# Shaping a nanobody interface against a DUF2283 protein

The target was a DUF2283 domain-containing protein from Synechocystis, possibly a single domain of it: MNNIEYDPEVDSAYFRVADQPGIDSEEITDGIIVDYDQDDNVVAIELLGVQTINPNDFQKLESLIPQSALAQLQEWLPKLAIAISC

The starting binder was a 124-residue nanobody: QVQLVESGGGLVQAGDSLRLACAASGITDSIHVMGWFRQAPGKEREYIARIVVSSGFTYYADSVKGRYTISRDNAKNTAYLQMNSLKPEDTANYYCAANTELGLPRRASKYDYWGQGTQVTVSS

The two are predicted to dock like this:
Amino acid sequence: MNNIEYDPEVDSAYFRVADQPGIDSEEITDGIIVDYDQDDNVVAIELLGVQTINPNDFQKLESLIPQSALAQLQEWLPKLAIAISC
Amino acid sequence: QVQLVESGGGLVQAGDSLRLACAASGITDSIHVMGWFRQAPGKEREYIARIVVSSGFTYYADSVKGRYTISRDNAKNTAYLQMNSLKPEDTANYYCAANTELGLPRRASKYDYWGQGTQVTVSS
Repeated sequence: MNNIEYDPEVDSAYFRVADQPGIDSEEITDGIIVDYDQDDNVVAIELLGVQTINPNDFQKLESLIPQSALAQLQEWLPKLAIAISC
Repeated sequence: QVQLVESGGGLVQAGDSLRLACAASGITDSIHVMGWFRQAPGKEREYIARIVVSSGFTYYADSVKGRYTISRDNAKNTAYLQMNSLKPEDTANYYCAANTELGLPRRASKYDYWGQGTQVTVSS
């Protein structure tokens, strides 16, 4: 889906999980930032240094976002590795 | 349904430590996040700390970072709040809360279940 925006210059990704605008954020571990709306709903995940993120840290997302959204992100990651390795 | 019961509150002196416990019962498999909040007289309920049940990851409000530790014994369905270096401004009614929906909420309004509270009083 087109819910993931990737910036190759800084190796960062923005993954939108809800339509509401984010107004606050929290870095829950190195390189993973959760964006919240006014009511503390999770609206997006920001990934800083996508290629360097520890895969075990993605388990922190299991309680935060629907499994279908997590699966989209996990499907996208291998596609990024293929695109970069040229 | 989930029931939460806090214990361990009391009267202590500044500099003392105190450990609170929150025992969960009922349909505890649905709990994703457990948290501690406090409310002093005339103030809004304040977020203190939270723990993700499945992973054990912990998060803290800046006001208590370095002094408080949240933990959980999964076998007992019990969350703990270790409070060290207590100050008179830590005096409050302390509440345990549980969230069964997805998220990592800091706001009290996002928590589904609440205990009745345990009073902590820190004298100077």

The binder's CDR3 loop faced an acidic patch around target D24 and D40 and reached the end of a helix at S63 and L64. Its CDR2 loop lay against target strand residues E26 and I28 and the helix residue K60. Numbering runs sequentially along each chain and follows no antibody scheme.

All structures and effects described here are predictions from a structural model, unverified by experiment. Each step edited the working design, the best one up to that point, and was compared with it.

## The acidic patch and the neighbouring strands

Step 1 made the edits P105F and K110R in CDR3. P105 had only grazed target D40, while K110 hydrogen-bonded to target N41. The predicted call was worse, and the edits were dropped. The model could not place the variant reliably. Proline restricts a loop's backbone, so removing it may have loosened CDR3, though the bulkier arginine could also have contributed.

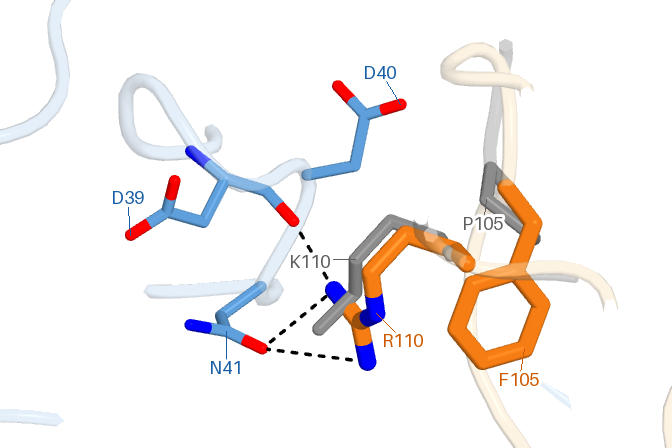
K110R and P105F near target D39, D40 and N41, with old side chains in gray, new ones in orange and target residues in blue. In every panel, a dashed line is a polar contact in that particular model; the description keeps to bonds found in a majority of the models.

Step 2 combined R50S, S55R and R107K. R50 had formed a salt bridge with target E26, and S55 had no stable contact. R107 had hydrogen-bonded to the backbone of target Q38 and lain against D40, which its own backbone also bonded. The variant's predicted engagement with the target faded, and it was set aside. No dependable pose emerged. Serine cannot replace a salt bridge, which offered one plausible explanation among three simultaneous edits.

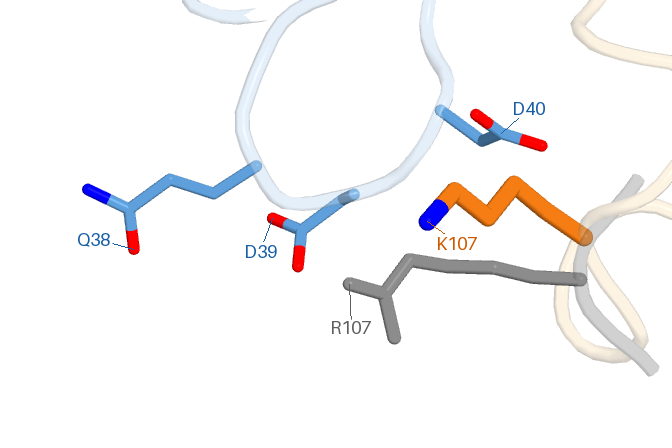
R107K beside target Q38, D39 and D40, with the variant laid onto the earlier design's pose.

Step 3 tried V52R, Y59E and L104F. V52 had brushed target S63, and Y59 had rested on target I28 and bonded to its backbone. L104 had leaned on target L64, with a backbone hydrogen bond to Y36. Against the working design, these edits were predicted to leave a poorer binder and were discarded. The placement became uncertain. Glutamate probably suited the hydrophobic I28 badly, and the other edits added bulk beside the helix.

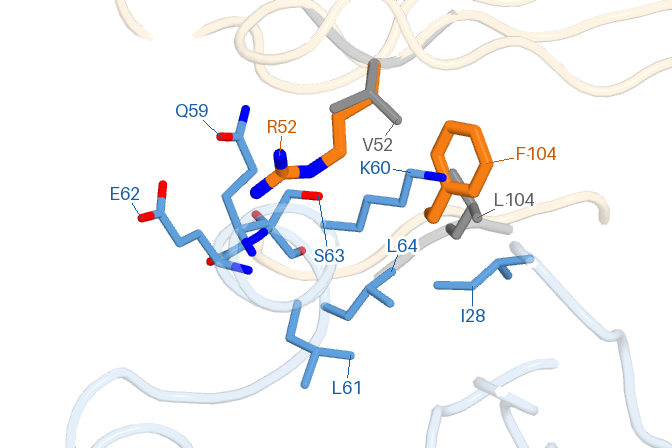
L104F and V52R near target I28, S63 and L64, overlaid on the earlier design's pose.

Step 4 introduced Y59H, G103T and R106K. Y59 still lay on target I28, and G103 shared a backbone hydrogen bond with target S63. R106 had made salt bridges with target D24 and D40, stacked against Y36 and bonded to D40 through its backbone. The computed call was worse, so the starting design stayed. The complex was too uncertain to read. Lysine keeps the charge but lacks arginine's broad, flat tip, which may have mattered between the acids.

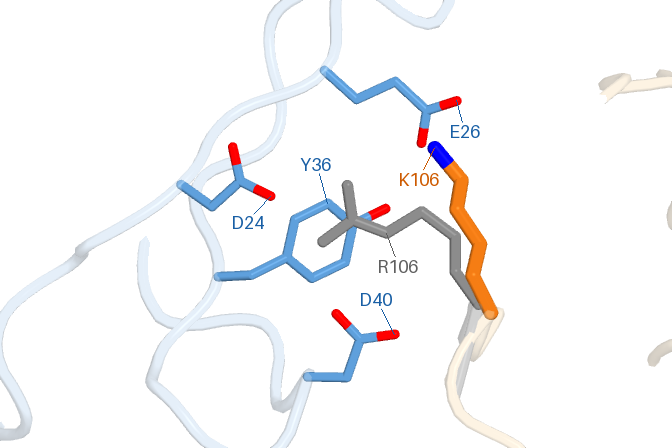
R106K among target D24, E26, Y36 and D40, shown on the earlier design's pose.

## The helix from K60 to L64

Step 5 made V52I, T58A and L104G. V52 had been at the fringe of target S63, T58 had no lasting contact, and L104 touched target L64 and Y36. Predicted engagement intensified greatly, and this became the working design.

G104 now shared a backbone hydrogen bond with target L64, while G103 lost its bond to S63 and L102 lost its packing there. In CDR2, the A58 backbone bonded to target K60, S55 bonded to S63, and F57 spread onto N56 and S63. I52 remained peripheral. Glycine has no side chain and allows unusual backbone angles, so it plausibly let the binder settle closer to the helix, although this step did not isolate it.

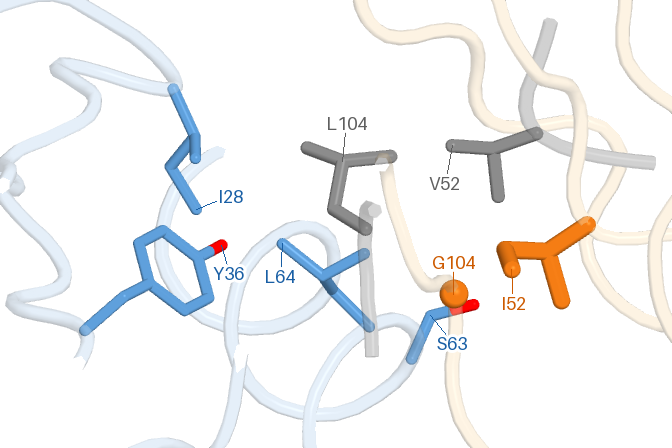
L104G and V52I near target I28, Y36, S63 and L64.

Step 6 reversed two edits, with I52V and A58T, and added L102E. I52 had skimmed target S63, the A58 backbone bonded to target K60, and L102 no longer had a steady partner. The edits were predicted to give a better binder and were carried forward. V52 and T58 behaved like the residues they replaced, while E102 lay against target P66 and hydrogen-bonded to the backbone of Q67. A carboxylate can accept a bond from a backbone amide, which leucine's side chain cannot. Because the design improved with both reversions in place, G104 looked the likeliest source of the earlier gain.

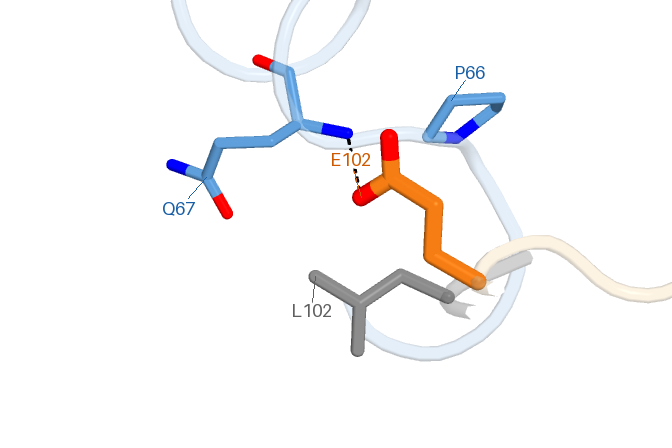
L102E beside target P66 and Q67.

Step 7 paired V52A with G104F. V52 had made only glancing contact with target S63, and G104 held the backbone bond to target L64. The predicted call was far worse, and neither edit was kept. The model found no trustworthy arrangement. A phenyl ring probably obstructed the close approach of the backbones, though shrinking residue 52 may have added to the loss.

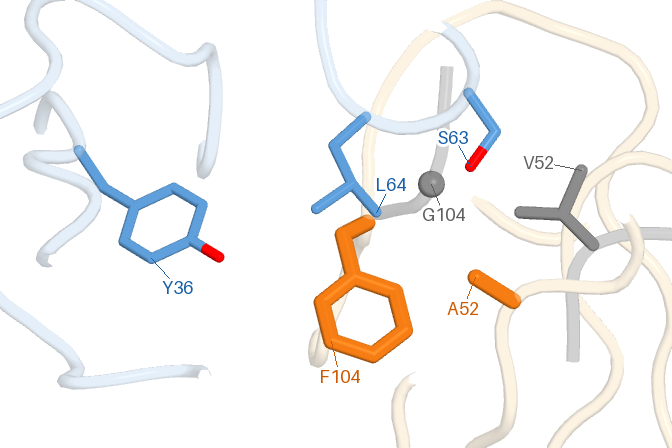
G104F and V52A near target Y36, S63 and L64.

Step 8 tested R50H and Y59N. R50 paired with target E26, and Y59 by now covered target I28, K60 and L64 and bonded to the K60 backbone. Modelled engagement faded sharply, and the variant was dropped. Its position on the target was unresolved. Histidine is shorter than arginine and usually neutral, and asparagine offers little nonpolar surface, so either edit could have removed an anchor.

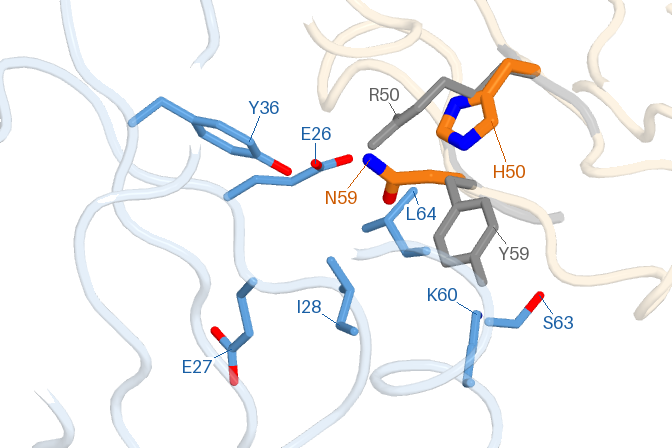
Y59N and R50H near target E26, I28, K60 and L64, superimposed on the earlier design's pose.

Step 9 brought together F57Q, E102M and G104K. F57 had lain across target N56, Q59, K60 and S63, E102 met target P66 and Q67, and G104 bonded to target L64. The edits were predicted to leave a much poorer binder and were rejected. No reliable pose was left to inspect. The variant gave up an aromatic face, a carboxylate and the glycine at once, so the cause could not be assigned.

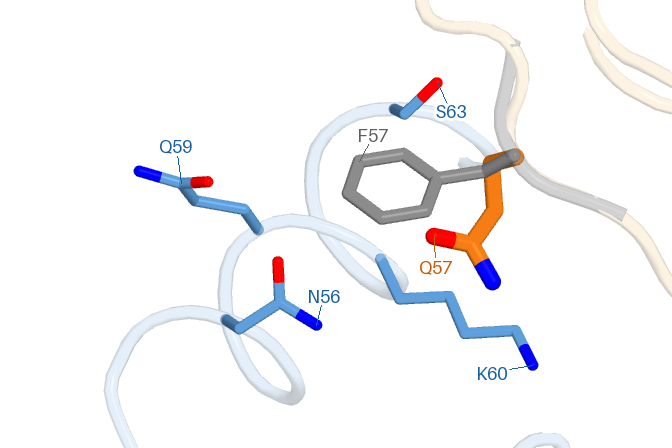
F57Q against target N56, Q59, K60 and S63, laid onto the earlier design's pose.

## The loop around D40

Step 10 made S55K and R106K. S55 had hydrogen-bonded to target S63, and R106 bridged target D24 and D40 while resting on Y36 and D40. The computed call was far worse, and the working design stood. K55 lost the hydrogen bond and scarcely reached S63. K106 kept the D24 salt bridge, the Y36 packing and the backbone bond to D40, and also touched E26, but its D40 salt bridge passed to binder R107. Positive charge alone seemed insufficient at 106, although the lost S55 bond could also explain the drop.

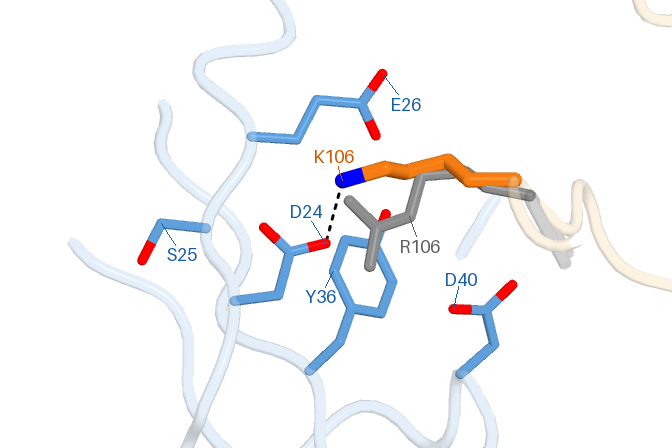
R106K among target D24, S25, E26, Y36 and D40.

Step 11 combined P105F with R107S. P105 had lightly touched target D40. R107 had lain along target D39 and D40, bonding to the Q38 backbone and, through its own backbone, to D40. Predicted engagement fell steeply, so both edits were discarded. F105 gained no new contact, and S107 kept the D40 contacts but lost Q38 and D39. Elsewhere, binder R106 picked up target E26, and E102 slipped off P66. Serine was probably too short to span this acidic loop, and losing the proline may have shifted CDR3.

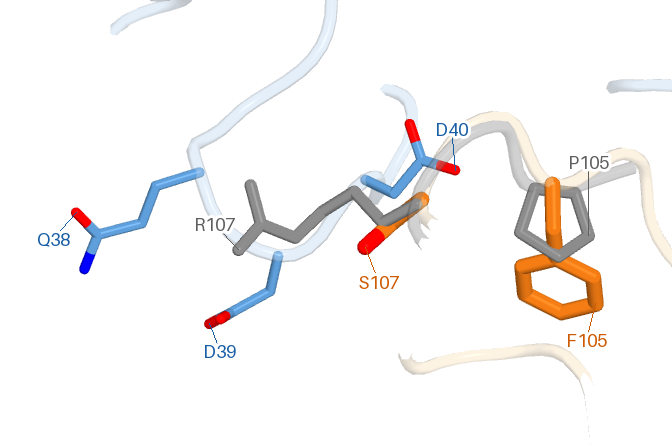
R107S and P105F beside target Q38, D39 and D40.

Step 12 tried E102D and R106I. E102 had contacted target P66 and Q67, and R106 sat among target D24, Y36 and D40. This pair was predicted to give a much poorer binder and was not kept. The model could not settle on a pose. Isoleucine cannot form salt bridges, making it a likelier cause than the shortened acid.

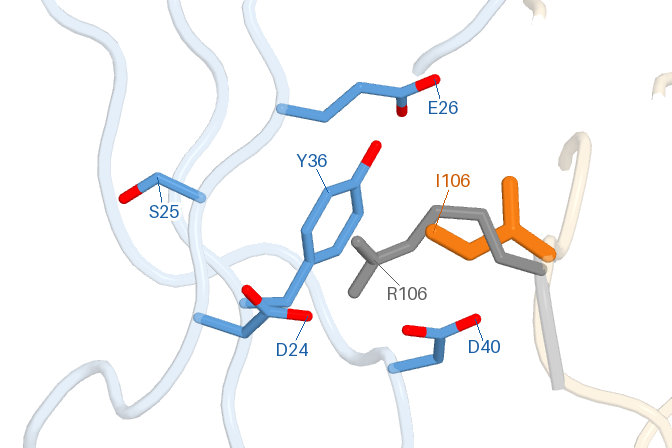
R106I near target D24, Y36 and D40, overlaid on the earlier design's pose.

## The end of the helix and P66

Step 13 introduced E102F and G104I. E102 had rested on target P66 and bonded to Q67, while G104 bonded to target L64. The predicted call was worse, and the edits were dropped. F102 moved onto S63, and I104 pressed on S63 and L64, but the hydrogen bonds at both positions vanished. Binder S55 and F57 also lost target S63, and Y59 lost L64. The added bulk seemed to prop the binder away from the helix, trading established contacts for local packing.

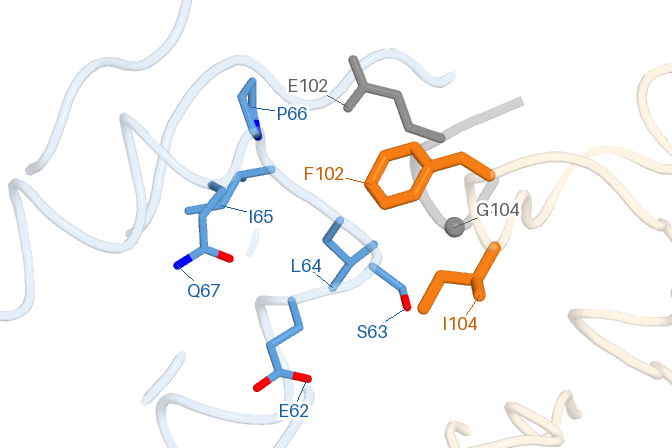
E102F and G104I near target S63, L64, P66 and Q67.

Step 14 made T58V, Y59R and G104A. The T58 backbone had bonded to target K60, Y59 covered target I28, K60 and L64, and G104 met the L64 backbone. Computed engagement weakened greatly, and the variant was set aside. Its pose was unreliable. Arginine may have been repelled by K60, and even alanine's methyl group might have crowded L64, but the effects could not be separated.

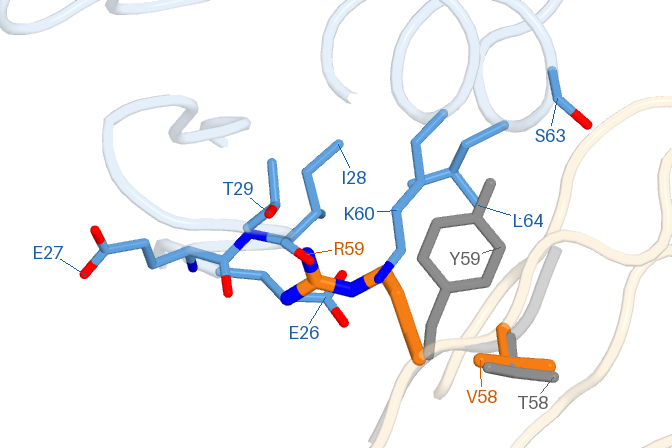
Y59R and T58V near target I28, K60 and L64, shown on the earlier design's pose.

Step 15 paired V52I with E102D. V52 had just reached target S63, and E102 touched target P66 and the Q67 backbone. The edits were predicted to leave a better binder, which became the working design. I52 now brushed L64 as well, and D102 preserved the glutamate's contacts. These small changes did not clearly explain the gain, though a snugger fit at 52 or a less flexible acid at 102 might have helped. Since aspartate was tolerated here, R106I looked more responsible for the loss in step 12.

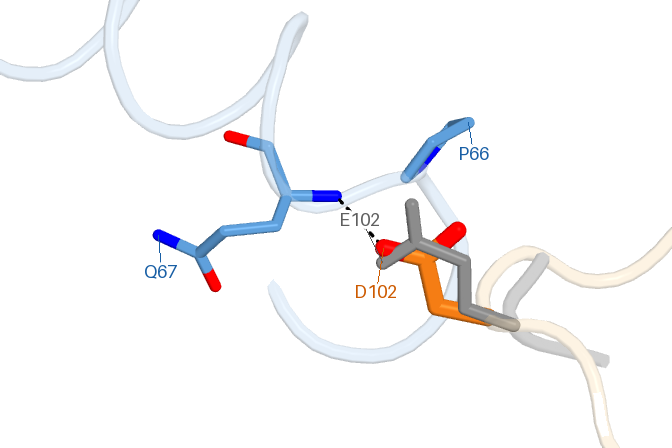
E102D beside target P66 and Q67.

Step 16 tested T58A and E101I. T58 had bonded to target K60 through its backbone, and E101 had no consistent contact. The predicted call was no real difference, so the working design was retained. A58 kept the bond, and I101 found no steady partner either. A backbone interaction can survive a change of side chain, which probably explained the tolerance at 58.

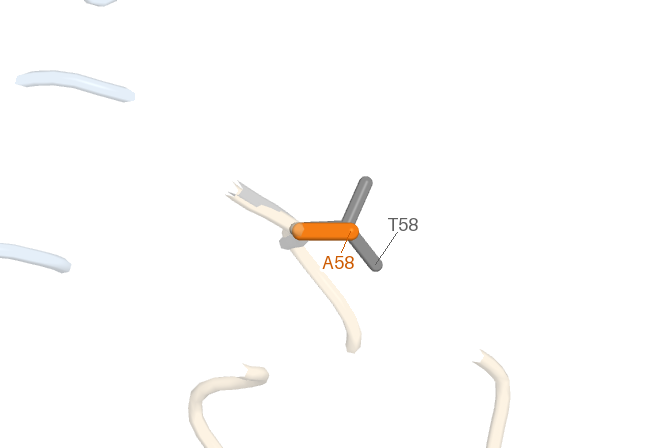
T58A, with no target residue close enough to be drawn.

## The whole interface

The best design came from step 15 and differed from the start by V52I, L102D and L104G. It was predicted to be a far better binder, with a confidently modelled interface.

Its sequence was: QVQLVESGGGLVQAGDSLRLACAASGITDSIHVMGWFRQAPGKEREYIARIIVSSGFTYYADSVKGRYTISRDNAKNTAYLQMNSLKPEDTANYYCAANTEDGGPRRASKYDYWGQGTQVTVSS

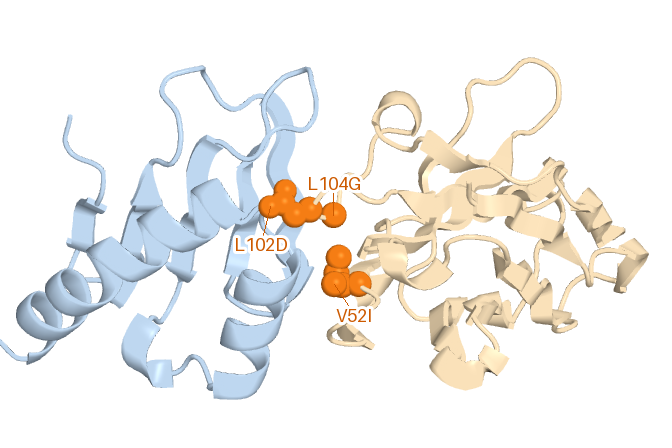
The whole final complex, with the target in pale blue, the binder in pale orange and side chains that differ from the start as orange spheres.

The predictions favored a close fit along the target helix, with glycine at binder position 104 bonding to the L64 backbone and an acid at 102 meeting P66 and Q67. They favored aromatic rings at binder 57 and 59 to cover the helix and target I28, a small polar residue at 55 for target S63, and a branched hydrophobic residue at 52. Binder positions 58 and 101 appeared tolerant.

On the acidic side, the predictions favored binder arginines at 50 for target E26, at 106 for D24, Y36 and D40, and at 107 for Q38 and D40. Binder K110 added hydrogen bonds to target D39 and N41, and framework K65 bonded to the target E27 backbone. Because edits always came in groups, these preferences remained inferences. The predictions argued against adding a side chain at 104, replacing P105 with phenylalanine, giving up the aromatic rings or shortening the arginines, even to lysine.